Researcher: The target is subunit IIA of a PTS sorbitol transporter from Actinomycetes, possibly just one domain: MAVYYESTILRAGEEAPDMLDGGVVILYADPIPDALESVSVVHSPAGAPEREVRVGDVFRLGEEEVELIAVGDRAHENLKTLGHIVVYVNPEEGTQLLPGAVHGRGTVSLPSAGAKLSLSGQP

The starting nanobody, numbered sequentially rather than by an antibody scheme, is: EVQLVESGGGLVQAGGSLRLSCAASGFTFSRQILGWYRQAPGKQRVVVASISPKGSTSYPDSVKGRFTISRDNAKNTVYLQMNSLKPEDTAVYYCAKISPETGQADHWGQGTQVTVSS

Predicted complex (target, then binder):
């Protein structure tokens, strides 16, 4: 397992905890669209992802981990160009996979400013 | 299927007020970002208000202080209160569901015409 994407949490919108309670983590690097500010976790990537996002990769947010079980066909490009990825955690069977989203299994909690996030997987 | 149905448009004199309503169905309304957009003749459709699931709002400077978006999750309805209307507010107004993947609308209503006369 190798880390291929790392970033630092800058802030979370006032409604991001409610989205997390519903199993949705919305990540966006600055500049973030105004409509998403209150529901998103804003972060500062250390660099572009070194490879494509794949099923079986591990998304880490602070101390919590989510294993990816599905990857939307725009997720990598959005992460690369915008720092934007929408993580659906433990979605119900049959939940539609949207192009900019990933589905995963695991746990998430609201990170503090300065906490780290990463993606890791086999090279 | 997602449906959004706007109402409340009409003709109003400058300085007047209008309240638009949008009845929504086909999705979990209480968990979605909703918005109002407008399209003036010859212009692109632009956002004039957005509202998060818990009620956080955003407005461009051109309408800030005059327009107020609100939602009633029990009625699956989003509203736009428009005060101090100006001729430049004349447009077709659209209710929209905003995608968290893009920050842009992914579904629209058919629109309601608002015409502000001097």
């Amino acid at each position: 397992m190798a880390v291929y994407y790392e970033s630092t949490i800058l802030r979370a919108g006032e409604e991001a905890p409610d989205m997390l309670d519903g199993g949705v983590v919305i990540l966006y690097a600055d500049p973030i669209p105004d409509a998403l500010e209150s529901v998103s976790v804003v972060h500062s990537p250390a660099g572009a992802p070194e490879r494509e996002v794949r099923v079986g990769d591990v998304f880490r947010l602070g101390e919590e981990e989510v294993e990816l079980i599905a990857v939307g066909d725009r997720a990598h490009e959005n992460l690369k160009t915008l720092g934007h990825i929408v993580v659906y955690v433990n979605p119900e069977e049959g939940t539609q996979l949207l192009p900019g989203a990933v589905h995963g299994r695991g746990t998430v909690s609201l990170p503090s400013a300065g906490a780290k996030l990463s993606l890791s997987g086999q090279p | 299927e997602v449906q959004l149905v706007e109402s409340g448009g009409g003709l109003v004199q400058a300085g007047g007020s209008l309240r638009l309503s949008c009845a929504a169905s086909g999705f979990t309304f209480s968990r979605q970002i909703l918005g109002w957009y407008r399209q003036a003749p010859g212009k692109q459709r632009v956002v004039v208000a957005s509202i998060s699931p818990k009620g956080s709002t955003s407005y461009p400077d051109s309408v800030k202080g005059r327009f107020t978006i609100s939602r009633d999750n029990a009625k699956n309805t989003v509203y736009l209160q428009m005060n101090s209307l100006k001729p430049e507010d004349t447009a077709v107004y659209y209710c929209a569901k905003i995608s968290p993947e893009t920050g842009q609308a992914d579904h629209w209503g058919q629109g309601t015409q608002v015409t502000v006369s001097s």

How does it sit?

Modeller: In the binder's CDR2, S52, K54 and S56 hydrogen-bond to E15 on a target helix. In CDR3, P100 and E101 rest against the target's strand residues I26 and V86, respectively, and E101 hydrogen-bonds to target Y88. All structures and binding effects here come from computation, not measurement.

Researcher: Binder S56 makes side-chain and backbone hydrogen bonds with target E15. Would S56T make a stronger or weaker binder?

Modeller: Neither; predicted binding is comparable. Threonine keeps the side-chain bond, loses the backbone one and meets target S38, while binder S50 settles against target A35. The shared hydroxyl probably makes the two interchangeable. Serine stays.

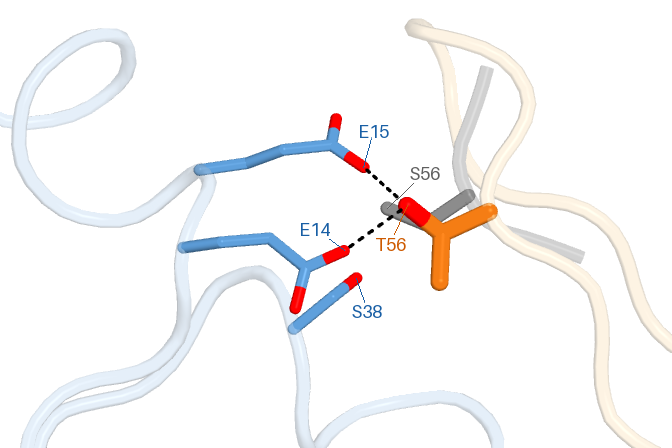
S56T near target E14, E15 and S38, with the old side chain gray, the new one orange and target residues blue. Only one of the repeated predictions is pictured each time, with dashes for its possible hydrogen bonds; the text follows the consensus of the predictions, so the two can differ.

Researcher: Binder S50 grazes target A35. Would ordering S50V give me a better binder?

Modeller: No, it is predicted to be worse. The variant has no reliable placement, so contacts cannot explain why. A branched, nonpolar side chain may fit poorly here.

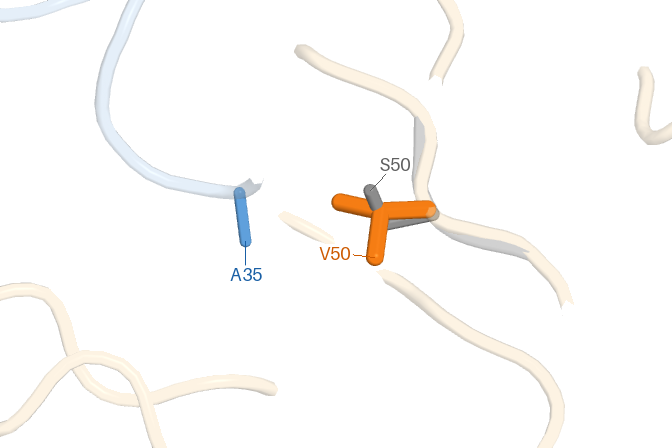
S50V laid onto the earlier design's pose, beside target A35.

Researcher: Tag S50I with G55F as better, worse or tie. Binder S50 and G55 lightly touch target A35 and E15, respectively.

Modeller: Worse, as modelled, and the pose is again uncertain. Branching at 50 could be responsible, as could replacing a flexible glycine with a large ring. The starting sequence remains the working design.

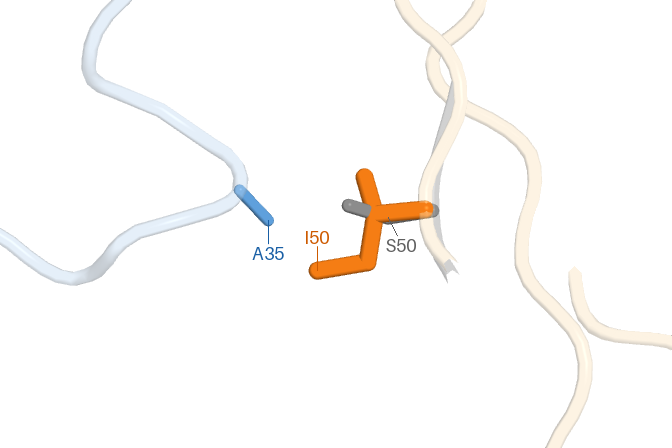
S50I overlaid on the earlier design's pose, with target A35.

Researcher: Binder P100 lies against target I26 and has a backbone hydrogen bond with target H84. Is P100L stronger or weaker?

Modeller: Far stronger, by prediction, so it enters the working design. Its contact partners are unchanged and don't explain the gain. Leucine may fill the hydrophobic surface around target I26 more fully, or free the loop from proline's constraint.

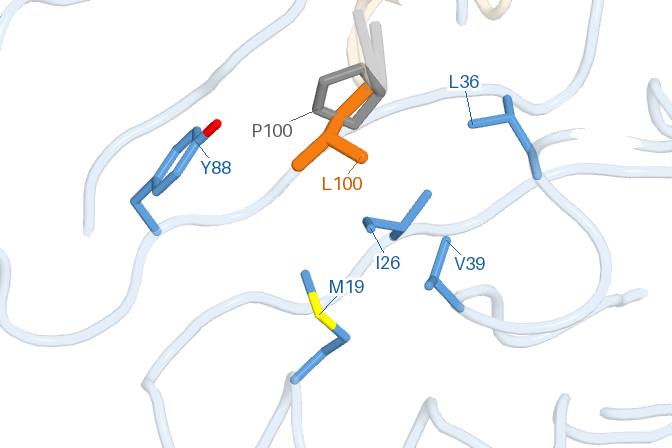
P100L among target M19, I26, L36, V39 and Y88.

Researcher: Binder I33, in CDR1, contacts target A35 and L36, while binder K54 lies along target E15 and D18. Would I33R with K54R be a better binder to order?

Modeller: No, it is expected to be far worse, and no dependable pose emerges. Putting a charge against nonpolar side chains at 33 is a plausible cause, but this trial cannot separate the swaps.

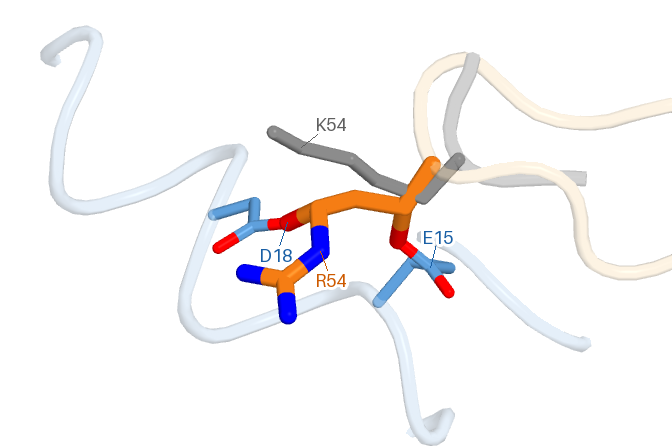
K54R beside target E15 and D18.

Researcher: Binder S58 skims target D34, and binder S99 skims target L36. Is S58G with S99L better, worse or a tie?

Modeller: Worse in the prediction. G58 has no lasting target contact, and L99 only brushes target L36 and L98. The pair may loosen CDR2 while burying little new surface.

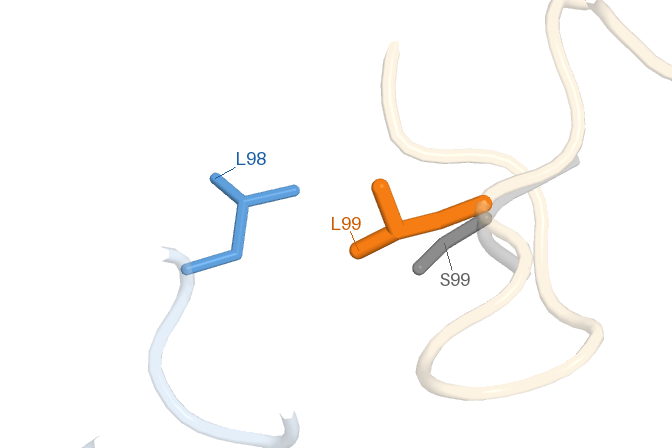
S99L near target L98.

Researcher: Binder T102 just reaches target H84. Would you call T102S stronger or weaker?

Modeller: Stronger, as computed, and it joins L100 in the working design. Serine touches the same histidine just as lightly, so the contacts offer no explanation. Dropping a methyl group might let CDR3 settle more easily.

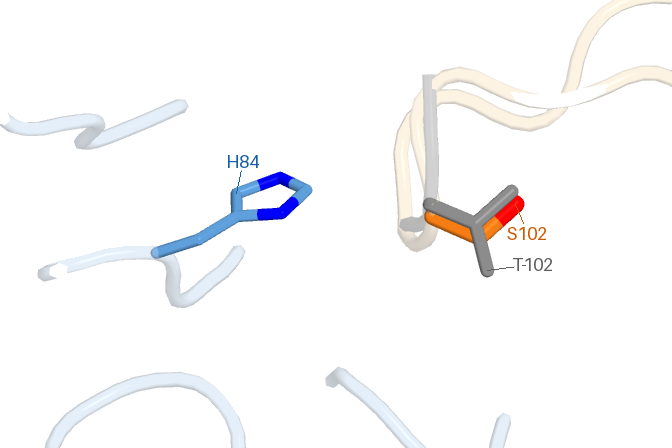
T102S next to target H84.

Researcher: Binder K54 leans on target E15 and D18, with a backbone hydrogen bond to E15. Would ordering K54H improve on what I have?

Modeller: No, the prediction is an equivalent binder, so lysine stays. Histidine preserves those contacts, suggesting a full positive charge is unnecessary. Binder G55 gains a backbone bond to target E15, while binder I33 loses its packing against target A35.

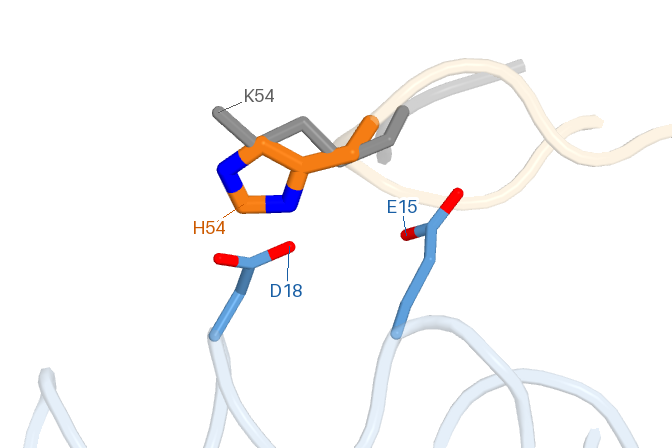
K54H with target E15 and D18.

Researcher: Binder E101 nestles against target V86, L98 and G100 and hydrogen-bonds to target Y88. How would you tag E101S?

Modeller: Far worse in predicted binding. Serine still meets target L98 and G100 but loses V86 and the bond to Y88. It seems too short to replace glutamate, which both covers nonpolar surface and carries an acceptor to the tyrosine's hydroxyl.

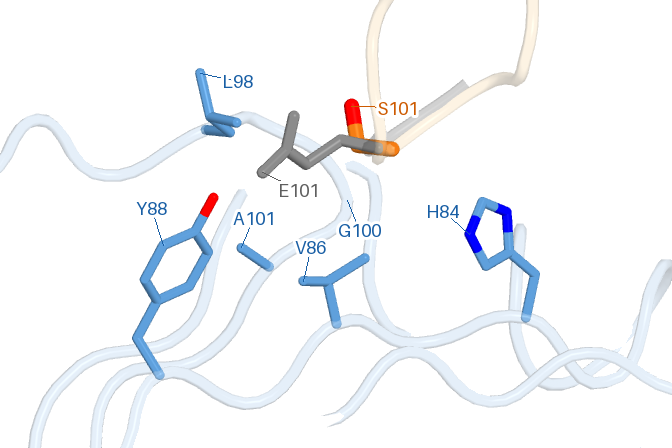
E101S amid target H84, V86, Y88, L98, G100 and A101.

Researcher: Back at binder K54, alongside target E15 and D18, is K54N stronger or weaker?

Modeller: Weaker, as modelled. Asparagine retains the contacts with target E15 but trades packing against D18 for a hydrogen bond. Lysine and histidine both cover that aspartate, which may be worth more than a bond that competes with water.

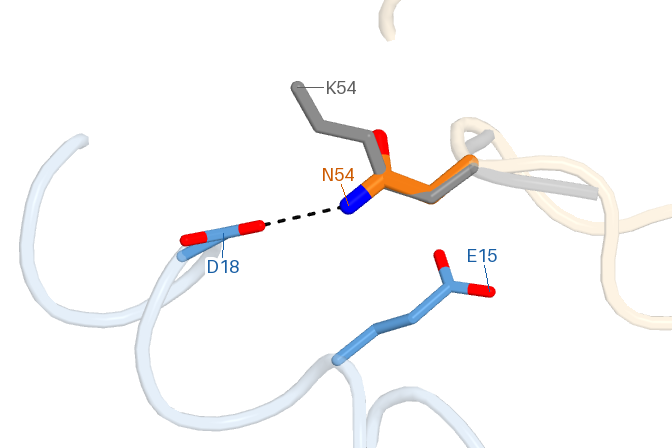
K54N alongside target E15 and D18.

Researcher: Binder R31 brushes target M19 and G22, and binder S52 hydrogen-bonds to target E15. Would ordering R31M with S52R get me a better binder?

Modeller: No, a far worse one is predicted. M31 packs against target M19, G22 and V24, and binder P53 also meets M19. R52 leaves target E15 for S38 and V39. However, binder I33 loses target A35 and L36, and binder S56 loses a bond it has to target E14 in the working design. Arginine's bulk may shift the interface, though neither swap is isolated.

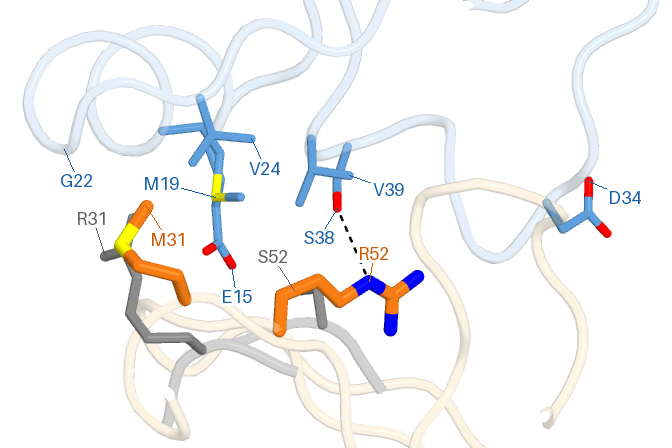
S52R and R31M with target E15, M19, G22, V24, D34, S38 and V39.

Researcher: Binder S56 hydrogen-bonds to both E14 and E15 of the target. Better, worse or tie for S56F?

Modeller: Worse, by prediction. The ring rests on target S38 and makes none of those bonds. Binder K54 gains a salt bridge to target D18, while binder I33 loses target A35. Since threonine is tolerated, the acidic patch probably favors a small hydroxyl-bearing residue here.

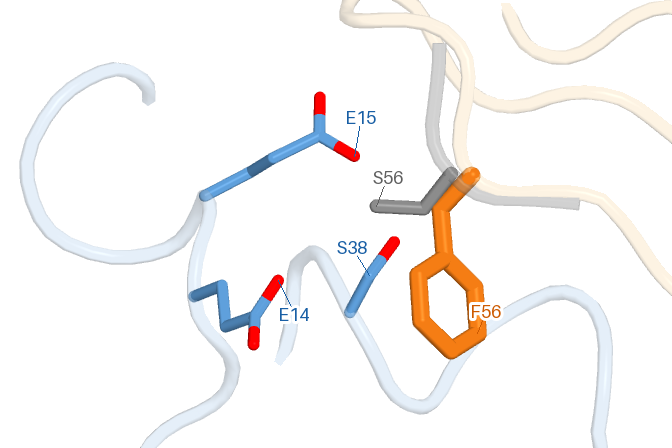
S56F near target E14, E15 and S38.

Researcher: Binder L100 sits on target I26, with its backbone bond to target H84. Does L100I bind more strongly or more weakly?

Modeller: More weakly, as computed. Isoleucine keeps both contacts and adds target L36, which binder I33 loses. Binder K54 exchanges packing for a salt bridge with target D18. Branching nearer the backbone may disturb the neighboring fit, so shape seems to matter as well as hydrophobicity.

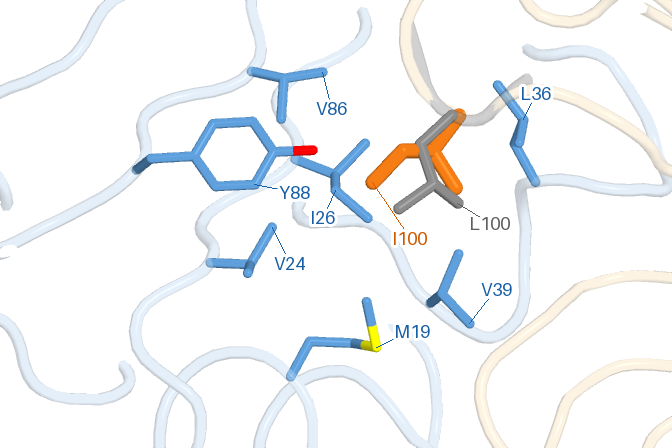
L100I among target M19, V24, I26, L36, V39, V86 and Y88.

Researcher: Binder R31 makes only glancing contact with target M19 and G22. Would R31T be a better one to order?

Modeller: No, binding is expected to be equivalent, and arginine stays. Threonine holds no consistent target contact, which suggests the arginine contributes little.

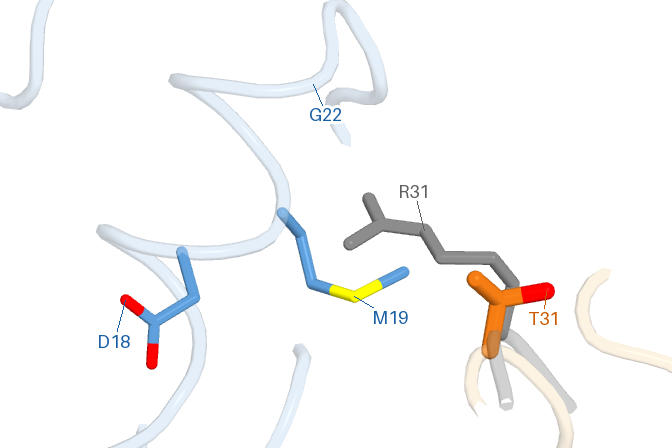
R31T with target D18, M19 and G22.

Researcher: Binder S52 bonds to target E15, and binder G103 grazes target L36 and H84. Which tag goes on S52A with G103A?

Modeller: Better in the prediction, so both enter the working design. A103 packs against target P33 and L36. A52 gives up its hydrogen bond and only skims target E15, S38 and V39. Meanwhile, target E15 gains a backbone bond with binder G55 and packing from binder S56, though binder I33 loses target A35. The benefit could come from the added methyl at 103, a resettled CDR2, or both.

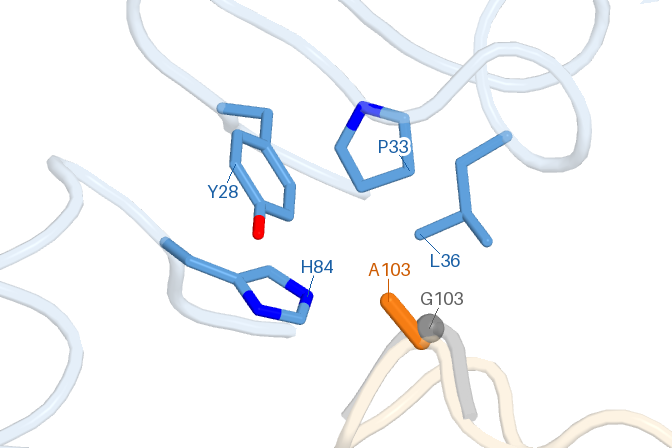
G103A beside target Y28, P33, L36 and H84.

Researcher: Binder P53 lightly touches target E15, M19 and V39, and binder K54 still lies against target E15 and D18. Is P53G with K54H stronger or weaker?

Modeller: Weaker, as modelled. Yet G53 adds a backbone bond to target E15, H54 adds a hydrogen bond to target D18, and binder R31 forms a salt bridge with D18 and contacts target M19. These gains don't explain the decline. K54H alone ties on an earlier design, so I suspect the loss of proline's rigidity, without being able to isolate it.

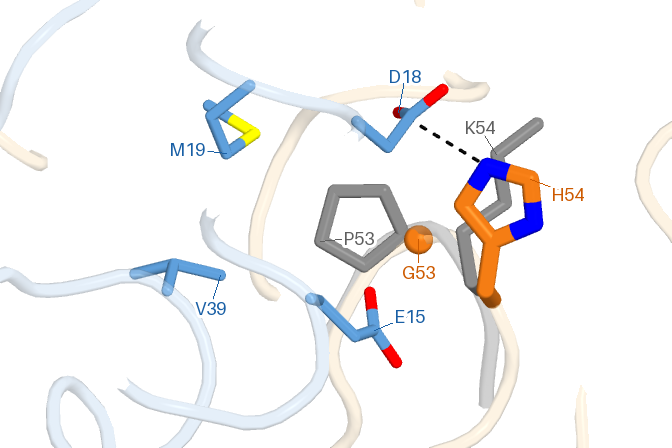
K54H and P53G with target E15, D18, M19 and V39.

Researcher: Which design comes out best, and what does this target want?

Modeller: The best carries S52A, P100L, T102S and G103A. It has a confidently modelled interface and is predicted to bind far better than the start: EVQLVESGGGLVQAGGSLRLSCAASGFTFSRQILGWYRQAPGKQRVVVASIAPKGSTSYPDSVKGRFTISRDNAKNTVYLQMNSLKPEDTAVYYCAKISLESAQADHWGQGTQVTVSS

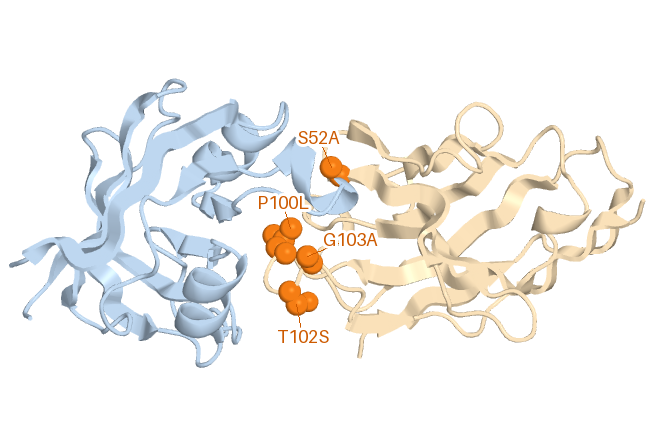
The whole final complex, with the target pale blue, the binder pale orange and side chains that differ from the start as orange spheres.

In the binder's CDR3, the predictions favor leucine at 100 against target I26, glutamate at 101 reaching target V86 and Y88, and serine at 102. Alanine at 103, against target P33 and L36, is favored together with alanine at 52.

In CDR2, they favor backbone bonds around target E15, a hydroxyl at 56 for that acidic patch, and lysine or histidine at 54 to cover target D18. Keeping binder I33 against target L36, and proline at 53, looks prudent, though that evidence comes from paired swaps.

They argue against shortening binder 101 to serine, isoleucine at 100, asparagine at 54, phenylalanine at 56 and branched hydrophobic residues at 50, and less certainly against arginine at 33 or 52. Side chains that fit while preserving their neighbors' contacts appear to matter more than extra hydrogen bonds.